Designing a nanobody against a helical surface of a protein tyrosine phosphatase

A surface rich in carboxylates is well solvated, and a protein that covers it must replace the displaced water with hydrogen bonds and counter-charges. The site considered here, on a protein tyrosine phosphatase from Actinomycetota, poses this problem across helices that also expose nonpolar and basic side chains. The binder is a nanobody. All structures are modeled, and every effect on binding is a prediction drawn from them, not a measurement.

Target sequence: MKILVLCTGNSCRSQMAQGWLENFSNEIEVYSAGIKPAEKVNPFAIEAMDSFGIDISSYLTNNVEDYKSFAFDLVITVCDNAKESCPVVFDQVETIHESFPDPVNYEGTDDEKLKFYVEVSTRIRDWVQVILIEKDLIKDN

Starting nanobody: QVQLQESGGGLVQAGGSLRLSCAASGSIADINRATWYRQAPGKQREWVATMPRFLDPEYASSVEGRFTLSRDNAKNTVYLQMNSLKPEDTAVYYCNLRRRGVDYWGQGTQVTVSS

Predicted structure:
Amino acid sequence: MKILVLCTGNSCRSQMAQGWLENFSNEIEVYSAGIKPAEKVNPFAIEAMDSFGIDISSYLTNNVEDYKSFAFDLVITVCDNAKESCPVVFDQVETIHESFPDPVNYEGTDDEKLKFYVEVSTRIRDWVQVILIEKDLIKDN
Amino acid sequence: QVQLQESGGGLVQAGGSLRLSCAASGSIADINRATWYRQAPGKQREWVATMPRFLDPEYASSVEGRFTLSRDNAKNTVYLQMNSLKPEDTAVYYCNLRRRGVDYWGQGTQVTVSS
Repeated sequence: MKILVLCTGNSCRSQMAQGWLENFSNEIEVYSAGIKPAEKVNPFAIEAMDSFGIDISSYLTNNVEDYKSFAFDLVITVCDNAKESCPVVFDQVETIHESFPDPVNYEGTDDEKLKFYVEVSTRIRDWVQVILIEKDLIKDN
Repeated sequence: QVQLQESGGGLVQAGGSLRLSCAASGSIADINRATWYRQAPGKQREWVATMPRFLDPEYASSVEGRFTLSRDNAKNTVYLQMNSLKPEDTAVYYCNLRRRGVDYWGQGTQVTVSS
């Protein structure tokens, strides 16, 4: 099963979602991309996933335009802009959506920012786990 | 650099309790996670419990409900409280602290649970 995870910048939410999806199953192919990709994965997203023991430090940001020729079984959107701006070529693909706060906009000390990235990551974890259970791709534990 | 020393292991009868300590030579306030592993003779190292920096601990299903991971930042120490011990809990227990992308390990403490 091939899954594409979309957000606007592909630096935080979609990267954390990819990390969780790959952590739950090694039998699915997971890709992530942005409508307007950032230059790199956000260091706070890397540190937040590291606190769970998940290494996303080698992940790259990708442009959704580079995936238009891929055959995906599922598209996951994690922000409203990605849902609204999803390329038309994916209209025939099953889509699941949930809007998560953009942690890049959170203001505070580095510790306060990191805590918020961890909180957003936990919400994404719980959500993608439900998706995988409902699709019979992992067992309910 | 952080140095770790595990302690609190020993011999205990089944059903008993032990508290393992992982004492750090410096502040643990900014560790990104704390993890306990265990290794029985001839077996692979097994994950036991992890405490992410800002979240409650998570446990392996084999120990959930019996083991409790906690920390005391004032003493720079992480604890593993082990209750209702079983012979299959017999292992060397290792503390791992992760800080700024670097893993720190202790040398391990032996736990032996007799039937």

Numbering is sequential along each chain and follows no antibody scheme. Mutations are always in the binder, and the partners they contact belong to the target. Initially, CDR1 and CDR3 meet the target around Asp50, while CDR2 covers nonpolar residues between target Asp111 and Arg125. Each variant derives from the reference, the best design so far, beginning with this nanobody.

1. The first variant combines Asn32→Ser, Arg33→Gly and Pro52→Tyr. Asn32 hydrogen-bonds to target Asp50 and the Glu47 backbone, Arg33 forms a salt bridge with Asp50, and all three rest against Ser51. Introducing these mutations is predicted to lower binding sharply. No reliable binding geometry emerges, possibly because two polar anchors are removed together.

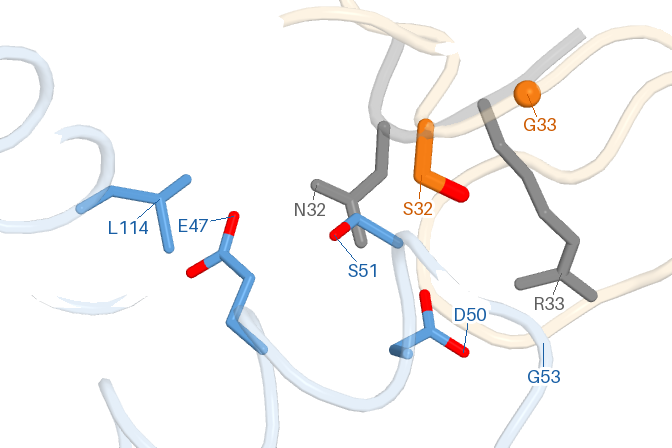
Asn32→Ser and Arg33→Gly, with old side chains gray, new ones orange, and target residues including Glu47, Asp50 and Ser51 blue. Dashes in these pictures mark polar contacts in a single prediction; a bond that most other predictions lack is treated as absent in the text.

2. Asn32→Tyr and Pro52→His replace two neighbors of target Ser51, while Gly101→Arg alters a CDR3 position with no persistent contact. With these mutations, predicted binding goes up, and the variant becomes the reference. Tyr32 hydrogen-bonds to target Glu47 and reaches Leu114, while His52 hydrogen-bonds to Ser51 and lies against Phe52 and Val118. Arg101 pairs with target Asp55 and bonds to Asp50 through its own backbone. Added burial and charge pairing plausibly outweigh the loss of Arg33's bridge to Asp50, although no single mutation can be credited.

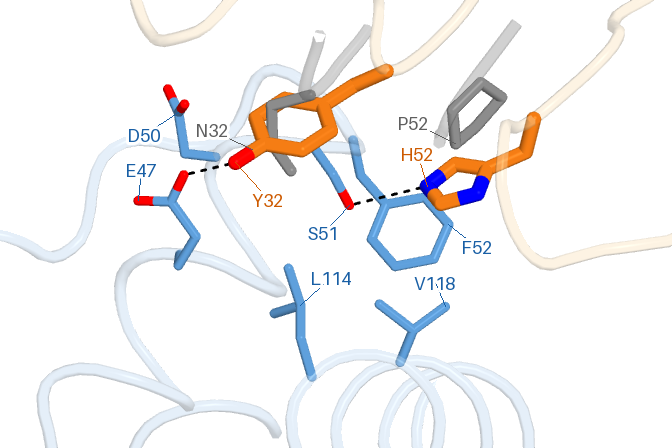
Asn32→Tyr and Pro52→His beside target Glu47, Ser51, Phe52, Leu114 and Val118.

3. This variant carries Arg33→Ser, Leu55→Ile, Pro57→Thr and Arg100→Ser. Arg33 bonds to the backbone of target Phe52, Leu55 covers Phe52, Val118 and Thr122, Pro57 has no regular partner, and Arg100 pairs with Glu47. Modeled binding is better than that of the reference, so all four mutations are carried forward. Ser33 only grazes target Ser51, Ile55 retains just Phe52, and Thr57 remains unengaged. However, Ser100 hydrogen-bonds to both Glu47 and Asp50, and Arg101 now forms salt bridges with both. A smaller neighbor may let this arginine settle onto the acidic pair.

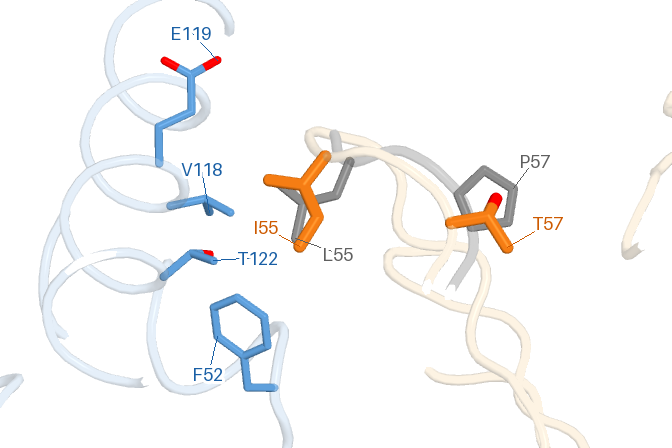
Leu55→Ile and Pro57→Thr with target Phe52, Val118, Glu119 and Thr122.

4. His52→Pro, Ile55→Leu, Thr57→Pro and Ser100→Arg restore starting residues. His52 bonds to target Ser51, Ile55 touches Phe52, Ser100 bonds to Glu47 and Asp50, and Thr57 is free. Introducing these reversions is expected to weaken binding greatly, and the reference stands. The complex cannot be modeled with confidence. Because Leu55, Pro57 and Arg100 were all accommodated in variant 2, loss of the histidine is the leading suspect.

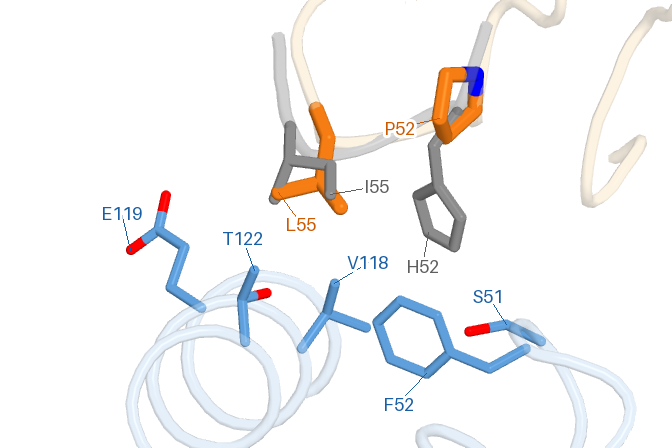
Ile55→Leu and His52→Pro near target Ser51, Phe52 and Val118.

5. His52→Leu and Ile55→Val alter two residues lying on target Phe52, and Arg101→His replaces the partner of Glu47 and Asp50. When these mutations are made, computed binding falls steeply. Leu52 keeps Phe52 but lacks the Ser51 hydrogen bond and Val118 contact, and Val55 merely brushes Val118, Glu119 and Thr122. His101 hydrogen-bonds to both acids without forming salt bridges. Looser packing and the substitution of a mostly neutral imidazole for a cation probably both contribute.

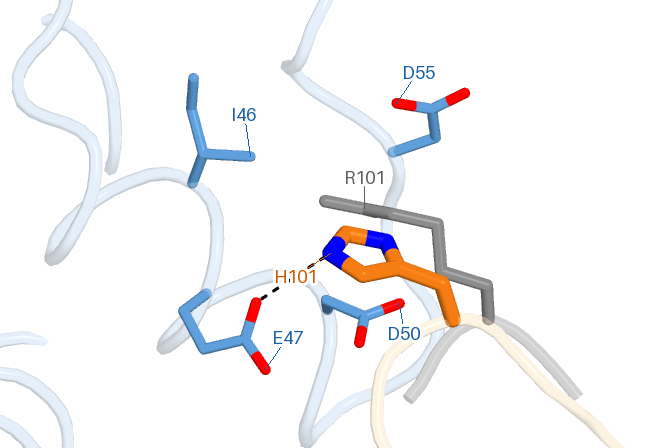
Arg101→His beside target Ile46, Glu47, Asp50 and Asp55.

6. The mutations are Tyr32→Trp, Glu58→Asp, Arg98→Ala and Arg99→Leu. Tyr32 bonds to target Glu47, Glu58 pairs with Arg125, Arg98 holds both the backbone and carboxylate of Asp50, and Arg99 scarcely reaches Asp50. Predicted binding is far worse than that of the reference. No dependable arrangement is found, but alanine cannot reproduce the hold on Asp50, and the shorter aspartate may struggle to reach Arg125.

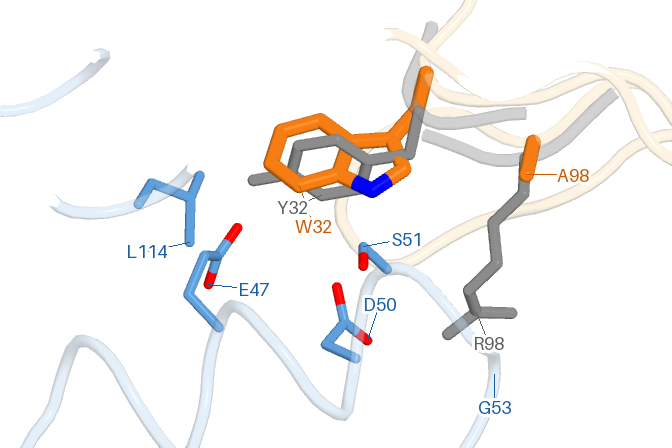
Tyr32→Trp and Arg98→Ala, superimposed on the reference pose, near target Glu47, Asp50 and Gly53.

7. Tyr32→Phe removes the hydroxyl from a partner of target Glu47, Phe54→Leu replaces a ring lying on Leu114, Lys115 and Val118, and Arg98→Asp reverses the charge facing Asp50. Introducing them is predicted to reduce binding severely. The binder's placement becomes uncertain. Repulsion between the new aspartate and target Asp50 is a reasonable explanation, though inseparable from the other changes.

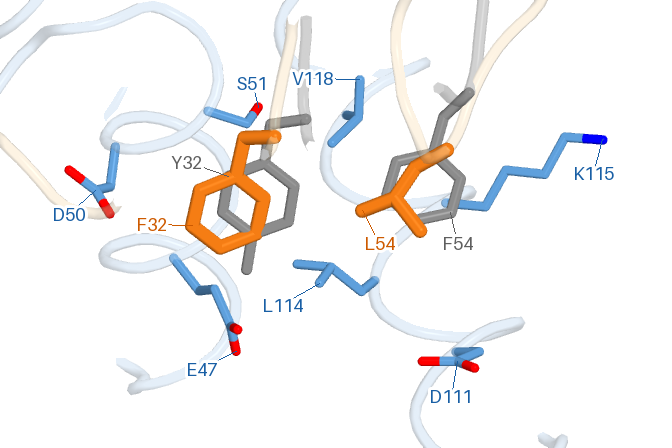
Tyr32→Phe and Phe54→Leu with target Glu47, Leu114, Lys115 and Val118.

8. Ser33→Asn changes a marginal contact with target Ser51, while Ser100→Gly and Arg101→Asn replace two partners of Glu47 and Asp50. With these substitutions, expected binding drops markedly. The model offers no trustworthy contacts, but CDR3 loses a hydroxyl and a positive charge, which would presumably leave the acidic pair poorly compensated.

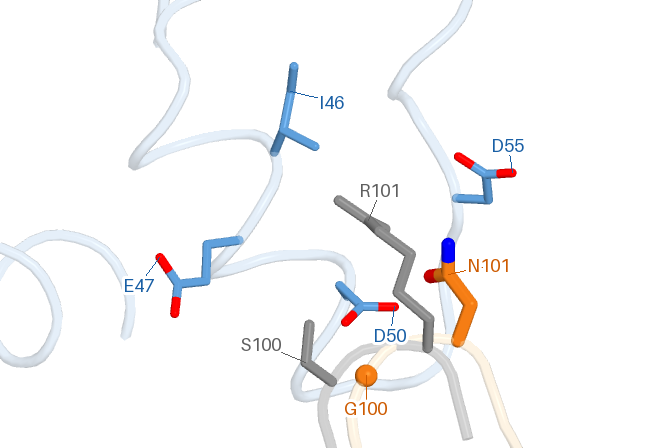
Arg101→Asn and Ser100→Gly beside target Ile46, Glu47, Asp50 and Asp55.

9. Phe54→Met, Ile55→Tyr, Arg98→Tyr and Ser100→Ala span two loops. Phe54 and Ile55 cover the target's nonpolar patch, while Arg98 and Ser100 both engage Asp50. Computed binding is much poorer than that of the reference, and no convincing complex results. Losing polar partners for Asp50 may suffice, although the reshaped CDR2 could also fit badly.

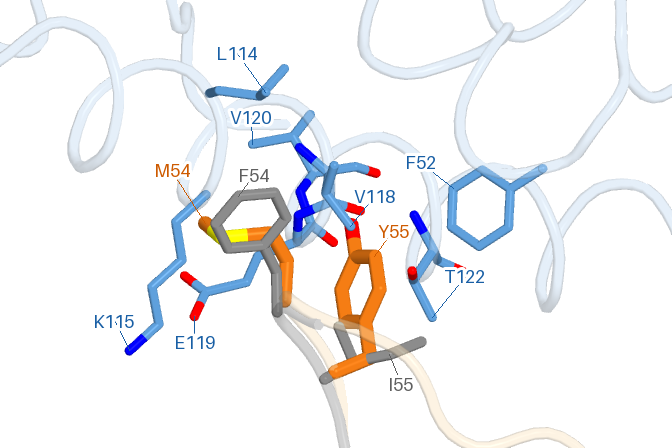
Ile55→Tyr and Phe54→Met, overlaid on the reference pose, with target Phe52, Leu114, Lys115 and Val118.

10. Ile55→Arg, Glu58→Asp and Arg98→Asn replace partners of target Phe52, Arg125 and Asp50, respectively. Introducing this set is predicted to lower binding substantially. The geometry is unresolved, but the mutations plausibly compromise salt bridges on both sides of the site while placing a charge against a nonpolar ring.

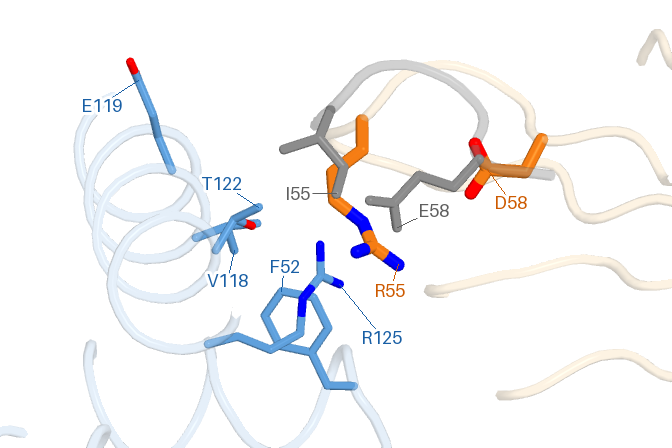
Ile55→Arg and Glu58→Asp near target Phe52, Thr122 and Arg125.

11. This variant combines Arg53→Phe, Ile55→Leu and Arg99→Ser. Arg53 forms a salt bridge with target Asp111, Ile55 meets Phe52, and Arg99 skims Asp50. Once these changes are made, modeled binding goes far down, with no well-defined orientation. Since earlier references accommodated Leu55 and Arg99 makes little contact, losing the Asp111 pairing is the likeliest cause.

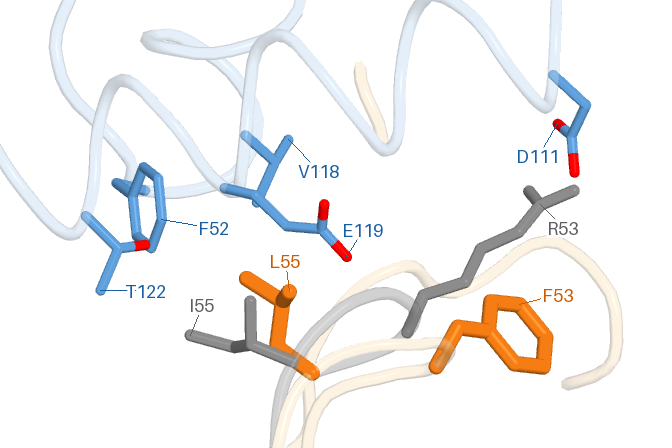
Ile55→Leu and Arg53→Phe, placed on the reference pose, with target Phe52, Asp111 and Val118.

12. Ser33→Gly, His52→Tyr, Thr57→Pro and Ser100→Arg are made together. Ser33 and Thr57 make little or no contact, whereas His52 bonds to target Ser51 and Ser100 to the acidic pair. Predicted binding is far below that of the reference. Tyr52 touches only Phe52, and Gly33 and Pro57 are unengaged. Arg100 regains its bridge to target Glu47, but Arg101 loses its own, and Arg98 releases the Asp50 backbone. The adjacent arginines may compete for one carboxylate, compounding the loss of the histidine's contacts.

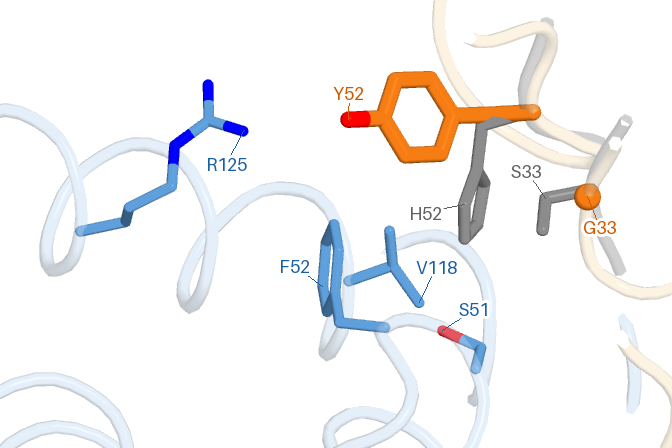
His52→Tyr and Ser33→Gly with target Ser51, Phe52, Val118 and Arg125.

13. Tyr32→His and Phe54→Val shrink two rings that share target Leu114, and Glu58→Val removes the partner of Arg125. Introducing these mutations is expected to weaken binding considerably. No credible docking is obtained, so reduced nonpolar coverage and the missing salt bridge remain tentative explanations.

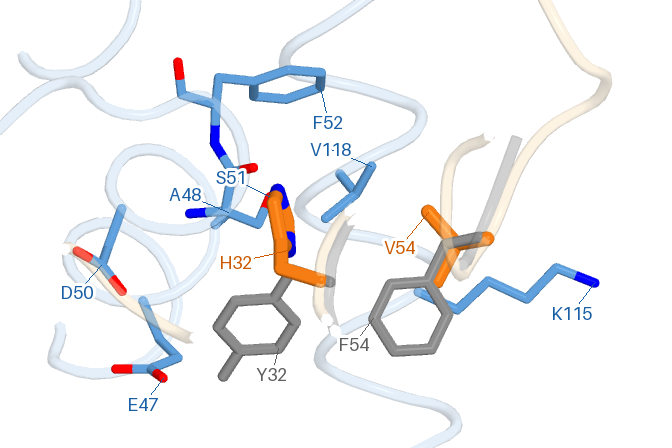
Phe54→Val and Tyr32→His, superimposed on the reference pose, near target Glu47, Ser51, Lys115 and Val118.

14. Phe54→Tyr modifies the ring on target Leu114, Lys115 and Val118, while Arg99→Leu, Ser100→Gly and Arg101→Gly alter the loop facing Glu47 and Asp50. With this combination, computed binding declines sharply. Tyr54 keeps the packing and hydrogen-bonds to target Asp111, but Arg53 loses its salt bridge there. Of the mutated CDR3 residues, only Gly101 still grazes Asp50. The new hydrogen bond apparently cannot repay these losses, and the effect of Tyr54 alone is unknown.

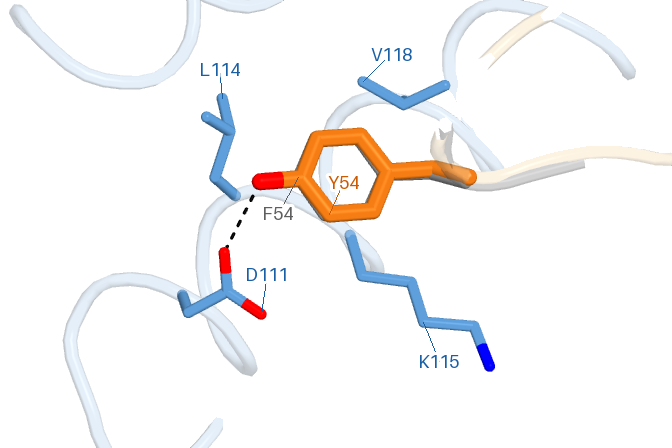
Phe54→Tyr beside target Asp111, Leu114, Lys115 and Val118.

15. The mutations are Tyr32→Asn, His52→Tyr and Ile55→Leu. Tyr32 spans target Glu47, Ser51 and Leu114, His52 engages Ser51, Phe52 and Val118, and Ile55 touches Phe52. Modeled binding is much worse than that of the reference. Asn32 bonds to Glu47 and Asp50 but misses Leu114, Tyr52 lies on Ser51 and Phe52 without a hydrogen bond, and Arg101 loses its bridge to Asp50. Leu55 recovers target Val118 and Thr122, which suggests that broader packing there does not offset the disruption elsewhere.

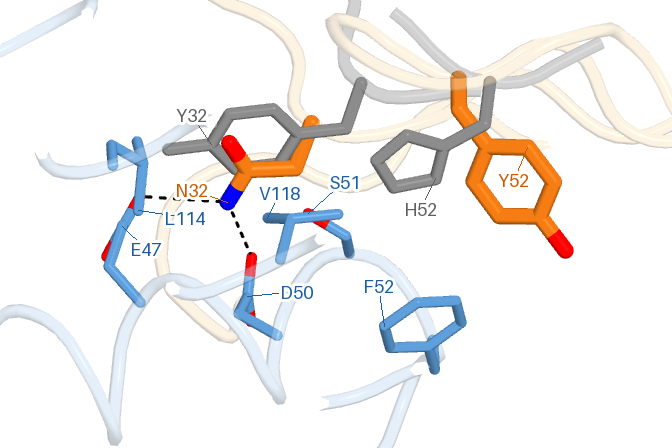
Tyr32→Asn and His52→Tyr with target Glu47, Asp50, Ser51, Phe52 and Leu114.

The best design overall is variant 3, which carries Asn32→Tyr, Arg33→Ser, Pro52→His, Leu55→Ile, Pro57→Thr, Arg100→Ser and Gly101→Arg. Its interface is modeled with confidence, and its predicted binding is far better than that of the starting nanobody.

Final sequence: QVQLQESGGGLVQAGGSLRLSCAASGSIADIYSATWYRQAPGKQREWVATMHRFIDTEYASSVEGRFTLSRDNAKNTVYLQMNSLKPEDTAVYYCNLRRSRVDYWGQGTQVTVSS

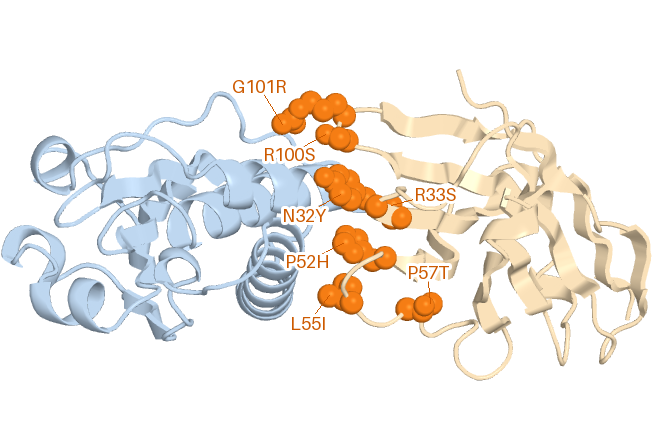
The final complex, with the target pale blue, the binder pale orange, and side chains that differ from the start as orange spheres.

The predictions favor a binder that surrounds target Glu47 and Asp50 with cations and hydrogen-bond donors, here Arg98 and Arg101 with a small hydroxyl side chain at position 100. Where polar and nonpolar surface meet, they favor rings that both pack and hydrogen-bond: binder Tyr32 links target Glu47 to Leu114, and binder His52 links Ser51 to Phe52 and Val118. Binder Phe54 and Ile55 supply hydrophobic cover, flanked by a cation at position 53 for target Asp111 and a glutamate at position 58 for target Arg125. Binder positions 33, 57 and 99 contribute little direct contact.

The predictions disfavor combinations that remove the charges at binder positions 53, 58, 98 or 101, shorten Glu58, return arginine to position 100, or replace Tyr32, His52 or Phe54, even with other rings. Because every variant changes several residues, these preferences describe a set of side chains that works together in the models, and the contribution of each remains an inference.